# Shaping a nanobody against FlgM

The target is the flagellin biosynthesis protein FlgM from Escherichia coli.

Target sequence: MAYHSPDVTLHYPYLRRMSWAQITAAAEDAEIHHDYARALILWQHAYHAATLTLNKNLAVAKIDFCIKL

Starting nanobody, numbered sequentially along the chain: QVQLVESGGGLVQAGGSLRLSCAASGFTSNFAVAYWYRQAPGKEREWVAAILTLIPIPRYADSVKGRFTISRDNAKNTVYLQMNSLKPEDTAVYYCNVIELPNPSNTPRYWGQGTQVTVSA

Computed backbone of the complex, before any changes:
């Protein structure tokens, strides 16, 4: 699939059904493309998808990183 | 198109409090993140606080944790920064910004004029 910056607001219901692995892969892809607004939204969703404290803490750390950029 | 207007700055003695407001001007905007930055003379703009609209988890810079509180009034589409226990090093022009929905952007599109906060010893 060709790279493009998806409109995450169109994917809100879809994102709620994605796994931690799927959401974090998308968030990291956004970071690689310097799309930190999209990454920030995806890491917020990753926080909700996380069941482990370690993963929730990771999502918060990524949120903090993306906020500063 | 949305314009953001900061207000609530002023001169206050160390240990005092101020509440800053960031209100949308023109159309109401739905946003994913709202945040505050500050810039002191001769320094780079630094991030202060953020409120995450999709998850209500406020984030703060270490220098302000425990003293500042960011909040949002969704009915007024207004973001607040409550600043307590102010120190002279908090002196700066404070700016708000947003990551807009439905079409977020890497580059913030809305910078206001800012509001001056001056904390005297």
């Amino acid at each position: 699939m060709a790279y493009h910056s998806p409109d995450v607001t169109l994917h809100y219901p879809y994102l709620r059904r994605m796994s931690w692995a799927q959401i974090t892969a998308a968030a990291e892809d956004a970071e690689i493309h310097h799309d930190y607004a999209r990454a920030l939204i995806l890491w917020q969703h990753a926080y909700h998808a996380a069941t482990l404290t370690l993963n929730k803490n990771l999502a918060v750390a990524k949120i903090d990183f993306c906020i500063k950029l | 198109q949305v314009q953001l207007v900061e207000s609530g700055g002023g001169l206050v003695q160390a240990g005092g409090s101020l509440r800053l407001s960031c209100a949308a001007s023109g159309f109401t905007s739905n946003f994913a993140v709202a945040y505050w930055y500050r810039q002191a003379p001769g320094k780079e703009r630094e991030w202060v606080a953020a409120i995450l609209t999709l998850i209500p988890i406020p984030r703060y810079a270490d220098s302000v944790k425990g003293r500042f509180t960011i909040s949002r009034d969704n009915a007024k589409n207004t973001v607040y920064l409550q600043m307590n226990s102010l120190k002279p090093e908090d002196t700066a022009v404070y700016y708000c910004n947003v990551i807009e929905l439905p079409n977020p952007s890497n580059t913030p599109r809305y910078w206001g004029q800012g509001t001056q906060v001056t904390v005297s010893a």

All structures here are modelled, so every effect on binding is a prediction rather than a measurement.

## The three CDR loops

Should you prioritize A32Q/I55V/P104N when choosing which binders to make?

Result: No particular reason; predicted binding is about the same, and the starting design remains the template. In CDR1, Q32 rests on target I41 as alanine does, and adds a backbone hydrogen bond to target Q44. In CDR2, the smaller V55 still meets target Q44 and Y47, while N104 in CDR3 gives up proline's contact with I41. The pose shifts, and gains may offset losses.

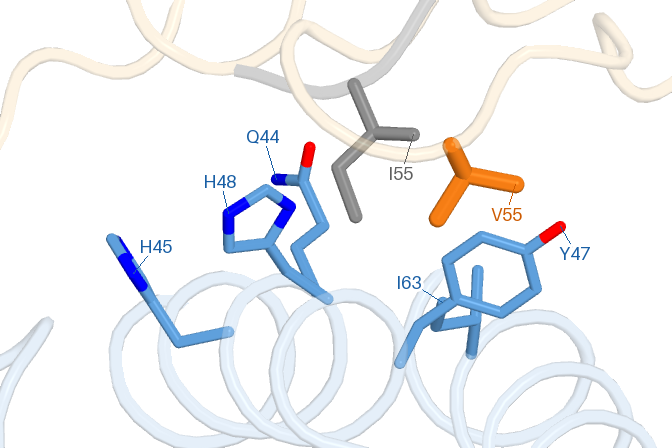
I55V near target Q44, Y47 and H48, with the old side chain gray, the new one orange and target residues blue. The close-ups each come from a single predicted structure, whose polar contacts are dashed; the description keeps to bonds found in a majority of the models.

Does the Y35W/T53G/L101K variant show enhanced affinity over the template?

Result: Yes, predicted affinity is enhanced, and this becomes the template. In CDR1, Y35 makes no lasting contact, whereas W35 lies against target L40 and I67 and hydrogen-bonds to the I67 backbone. An indole offers both a broad nonpolar face and a hydrogen-bond donor, making it the likeliest contributor, though it is not tested alone. Positions 53 and 101 only graze the target before and after. As the pose adjusts, the binder's A32 backbone bonds to target Q44.

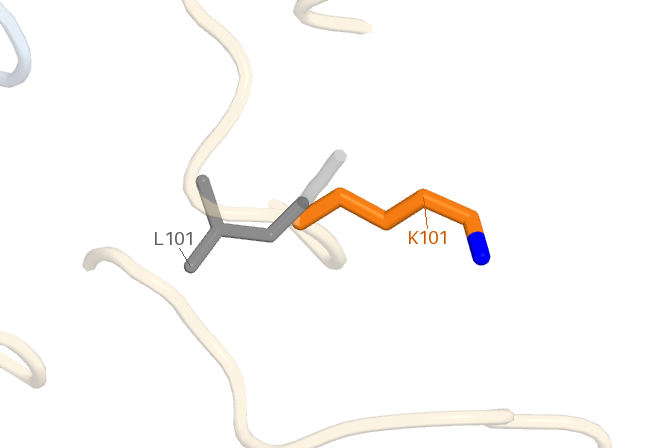
L101K, with the old binder laid onto the new pose and no target residue close enough to draw.

Does A32Y/I99L weaken the interaction between binder and target?

Result: No, the modelled interaction tightens, and both swaps carry forward. Y32 keeps alanine's contacts with target I41 and Q44 and reaches target D7, adding packing and a hydrogen bond. In CDR3, L99 touches I41 as well as target A37, which isoleucine already meets. The binder's P102 and N103 also engage the target's N-terminal stretch. Fuller coverage around the nonpolar I41 plausibly helps.

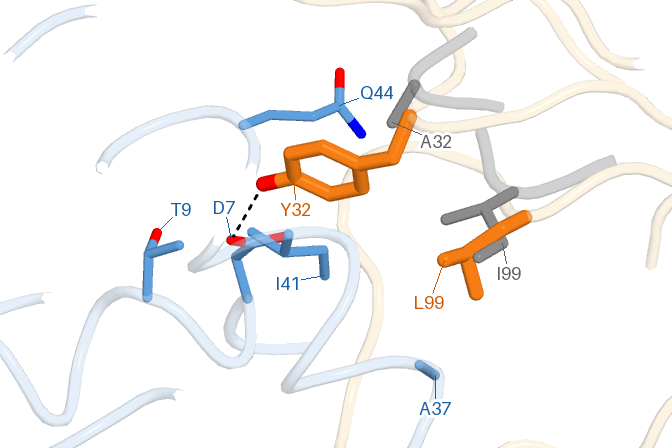
A32Y and I99L among target D7, T9, A37, I41 and Q44.

## CDR2 and its CDR1 neighbors

Does the binder bind the target better with F31P/I57L/P58T?

Result: Yes, it is predicted to bind better, giving a new template. Positions 31 and 58 make no steady contact before or after, so any effect may come through loop shape. Residue 57 moves from target Y47 to V60, a suitable nonpolar partner for leucine. In the shifted pose, binder V33 and L52 gain contact with target I67 while W47 and R59 lose it, and Y32 loses its bond to D7.

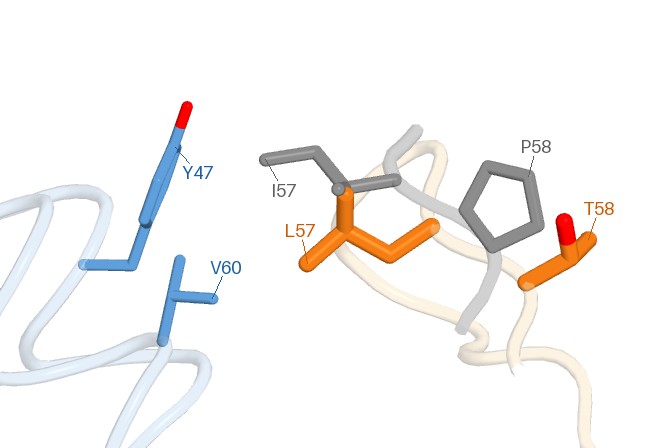
I57L and P58T with target Y47 and V60.

V33M/A50Y/L54Y: keep or toss, binding-wise?

Result: Toss; predicted binding worsens sharply. In the template, V33 sits against target L40 and I67, A50 against I67, and L54 against Q44 and H45. All three side chains grow, and the variant has no reliable placement on the target. Crowding is a reasonable guess, but there are no new contacts to confirm it.

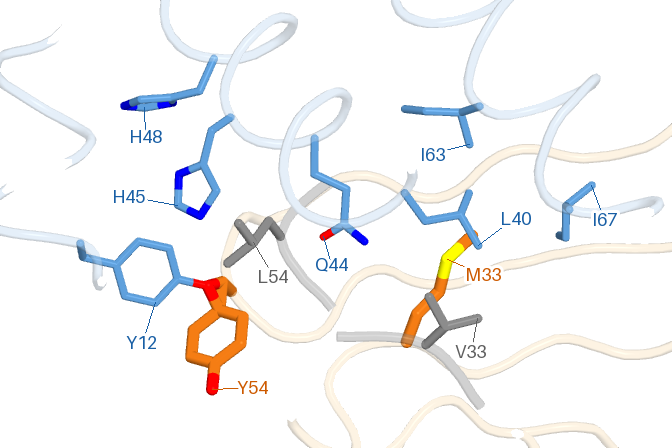
L54Y and V33M with target residues including L40, Q44, H45 and I67.

## CDR1 and CDR3 around target I41

Should you put S29Q/Y32W/E100F near the top of your list?

Result: No, deprioritize it; computed binding falls steeply. W32 keeps contact with target I41 and reaches Y12, but lacks the backbone bond that Y32 makes to target Q44. The pose moves, breaking the binder's G53 bond to Q44 and its V33 contact with I67. Positions 29 and 100 have no steady partner either way, which suggests the bulkier ring at 32 is disruptive.

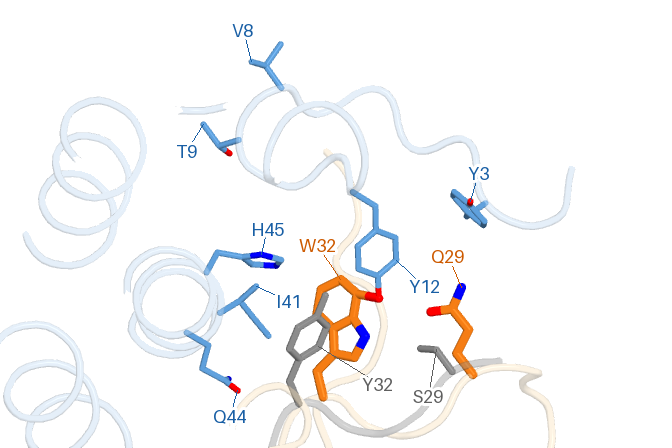
Y32W and S29Q with target residues including Y12, I41 and Q44.

Does E100L/S105D enhance affinity over the template?

Result: Yes, the expected affinity rises, and this variant becomes the template. Both swaps lie in CDR3. L100 just brushes target I41, where glutamate has no steady contact, and position 105 stays unengaged. The contacts do not explain the gain.

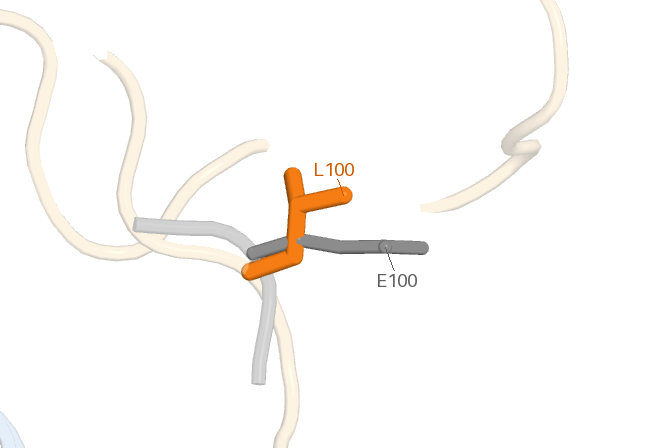
E100L, with no target residue near enough to be drawn.

Does Y32R/L99F/P102L loosen the binder's hold?

Result: Yes, it greatly weakens the predicted interaction, so the template stands. There, Y32 packs against target H45 and hydrogen-bonds to it; R32 does neither. F99 keeps leucine's partners, and L102 extends beyond proline's I41 contact to target Y12, R38 and L42. Yet binder V33 and W35 stop packing against I67, and G53 loses its Q44 bond. The added reach seems a poor trade for those central contacts.

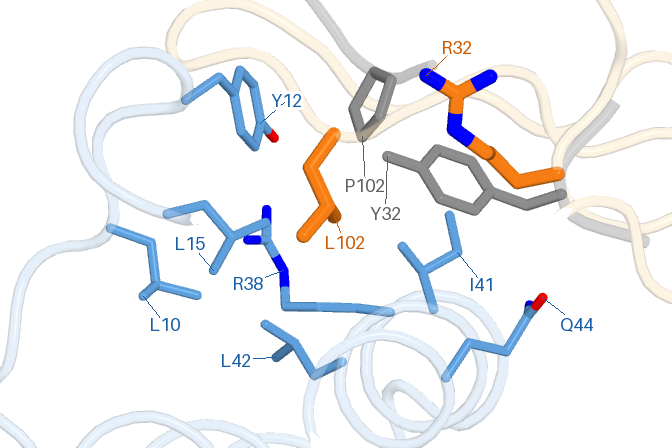
P102L and Y32R with target residues including Y12, R38, I41 and L42.

Is binding any better with Y32I/I55V/K101L?

Result: No, it is predicted to be much worse, and the swaps are dropped. I32 only skims target I41 and Q44, losing tyrosine's hold on H45. V55 keeps its partners and adds H48 and a backbone bond to Q44, while L101 finds target H11. The pose shifts and G53's bond to Q44 breaks. Since I55V also appears in the earlier neutral variant, losing Y32 is the stronger suspect.

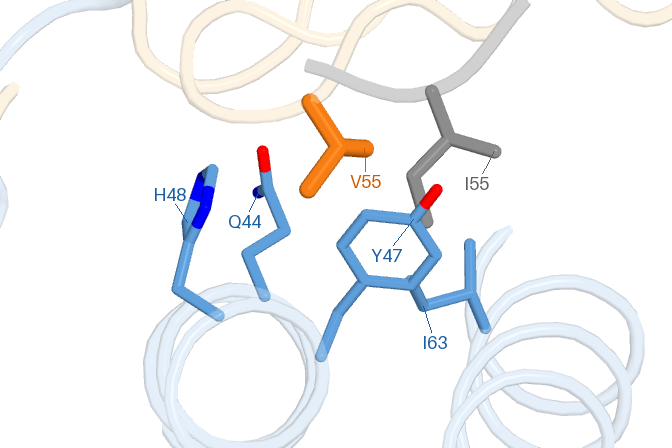
I55V beside target Q44, Y47, H48 and I63.

## The CDR2 tip and surrounding loops

G53D/L57R/N103F: keep or toss?

Result: Toss; modelled binding drops a long way. D53 lacks the glycine's backbone bond to target Q44, perhaps because it cannot take the same backbone shape. R57 replaces leucine's packing on V60 with a glancing touch, and its charge is an unlikely match for valine. F103, like asparagine, has no steady partner, and neighboring P102 leaves target I41.

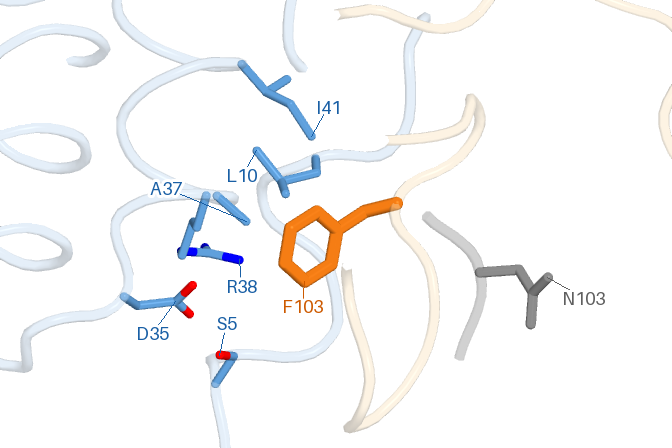
N103F, with the old binder laid onto the new pose, near target residues including D35, A37, R38 and I41.

Does W35F/I55L/L57M deserve priority?

Result: No; predicted binding falls substantially. F35 still covers target L40 and I67, but phenylalanine has no side-chain donor, and the bond to the I67 backbone disappears. L55 adds target I63, while M57 only grazes V60 and I63. The pose shifts, and Y32 loses its bonds to Q44 and H45. Staying hydrophobic appears insufficient to preserve the fit.

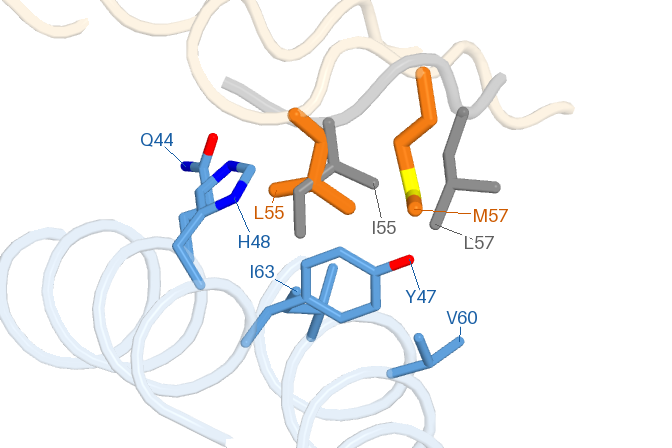
I55L and L57M with target Q44, Y47, H48, V60 and I63.

Does the N30D/P102I variant improve on the template's affinity?

Result: No, computed affinity is diminished, so it is set aside. Position 30 in CDR1 has no steady contact in either form. I102 loses proline's contact with target I41, and Y32 no longer packs against H45. Proline's rigid ring may help hold CDR3 in place.

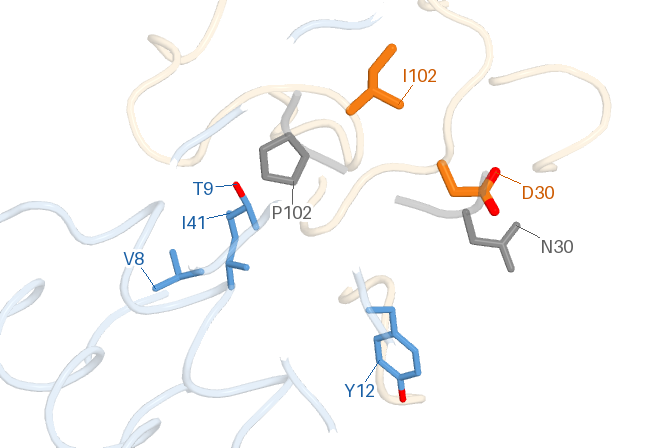
P102I and N30D with target V8, T9, Y12 and I41.

Does I55N/K101R/N103D weaken the interaction?

Result: Yes, the prediction is far weaker, and the template stays. I55 packs against target Q44 and Y47, whereas the polar N55 merely skims Q44 and H48. Nearby, L54 loses its backbone bond to H48 and L57 slips from V60 to Y47. Neither new CDR3 residue engages the target, so the lost nonpolar packing in CDR2 is the likelier cause.

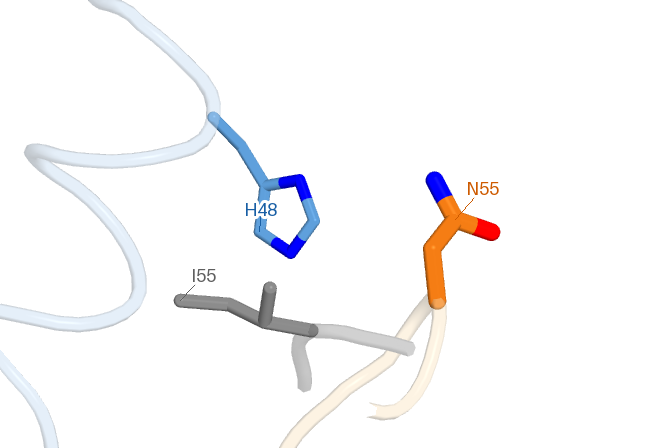
I55N near target H48, with the old binder laid onto the new pose.

Does the nanobody bind better with I55E/R59G/P102R?

Result: No, it is expected to bind much worse and is discarded. No dependable pose emerges. The swaps put charges where I55 meets target Y47 and P102 meets I41, and remove the salt bridge from R59 in CDR2 to target D64. Any of these could be responsible.

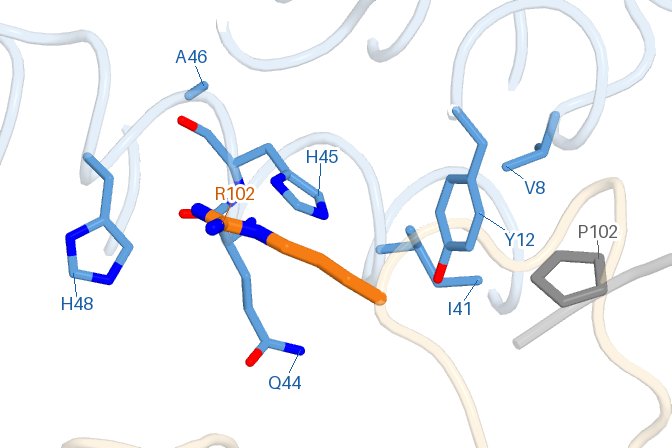
P102R, with the variant laid onto the earlier design's pose, near target residues including Y12, I41 and H45.

## Side chains facing target I41 and Y47

L99Y/L100Y: keep or toss, as far as binding goes?

Result: Toss; predicted binding is far poorer. Y99 keeps leucine's contacts with target A37 and I41, while Y100 loses even the light touch on I41. The pose moves, and Y32 loses its hydrogen bonds to Q44 and H45. Every variant with an aromatic ring at 99 or 100 fares badly, hinting that rings fit poorly here, though none isolates a single swap.

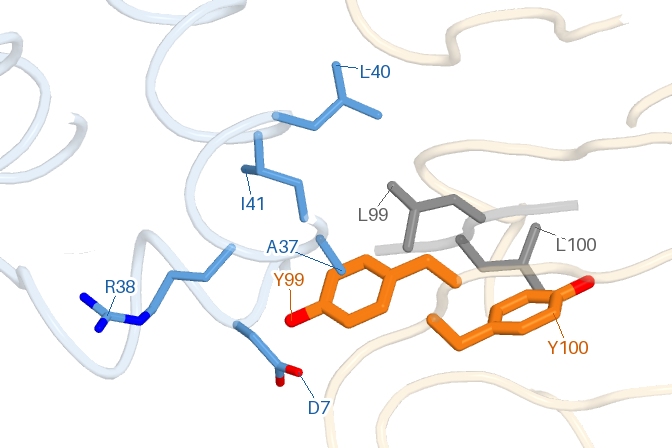
L99Y and L100Y with target residues including A37, L40 and I41.

Should you prioritize I55F/L57I?

Result: No, deprioritize it; modelled binding declines sharply and the template is unchanged. F55 retains target Q44 and Y47 and adds I63, but I57 scarcely reaches V60. The binder also loses V33's contact with L40 and L54's backbone bond to H48. The larger ring and the altered branching may together unsettle CDR2.

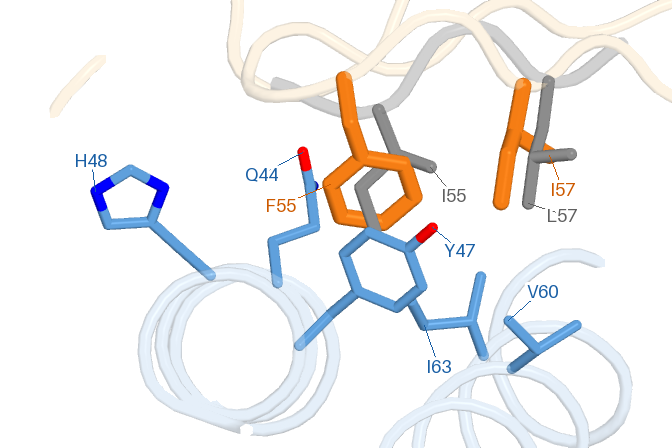
I55F and L57I with target Q44, Y47, H48, V60 and I63.

## What FlgM wants from a binder

The best design is the template reached with E100L/S105D. It combines F31P/A32Y/Y35W/T53G/I57L/P58T/I99L/E100L/L101K/S105D and is predicted to bind far better than the start, with a confidently modelled interface.

Final sequence: QVQLVESGGGLVQAGGSLRLSCAASGFTSNPYVAWWYRQAPGKEREWVAAILGLIPLTRYADSVKGRFTISRDNAKNTVYLQMNSLKPEDTAVYYCNVLLKPNPDNTPRYWGQGTQVTVSA

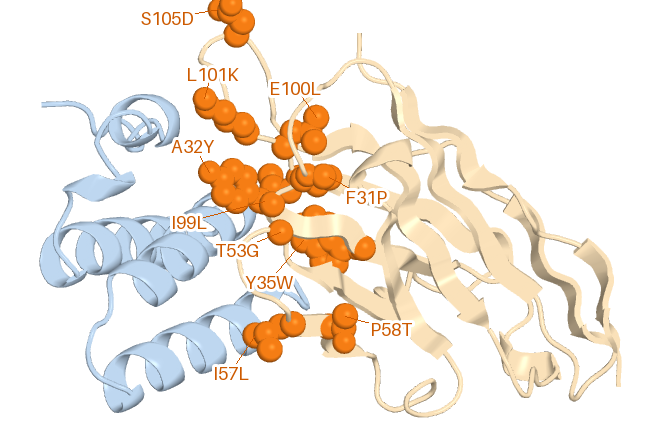
The whole final complex, with the target pale blue, the binder pale orange and side chains that differ from the start as orange spheres.

The predictions favor close nonpolar packing on the target's helices, secured by hydrogen bonds, although the swaps come in groups and individual roles are inferred. Target L40 and I67 suit the binder's V33 and W35, with the tryptophan also bonding to the I67 backbone and A50 and L52 packing against I67. Around target I41 and H45, the favored residue is Y32, supported on I41 by L99 and P102.

In CDR2, the models favor G53 and L54 for backbone bonds to target Q44 and H48, a compact aliphatic residue such as I55 against Y47, and L57 against V60. Binder R59 supplies a positive charge opposite target D64.

The predictions argue against enlarging 33, 50 and 54 together, aromatic rings at 99 or 100, polar or charged side chains at 55 or 57, and replacing Y32, W35 or P102. Extra contacts do not appear to compensate when the bonds to target Q44 and H45 or the packing on I67 give way.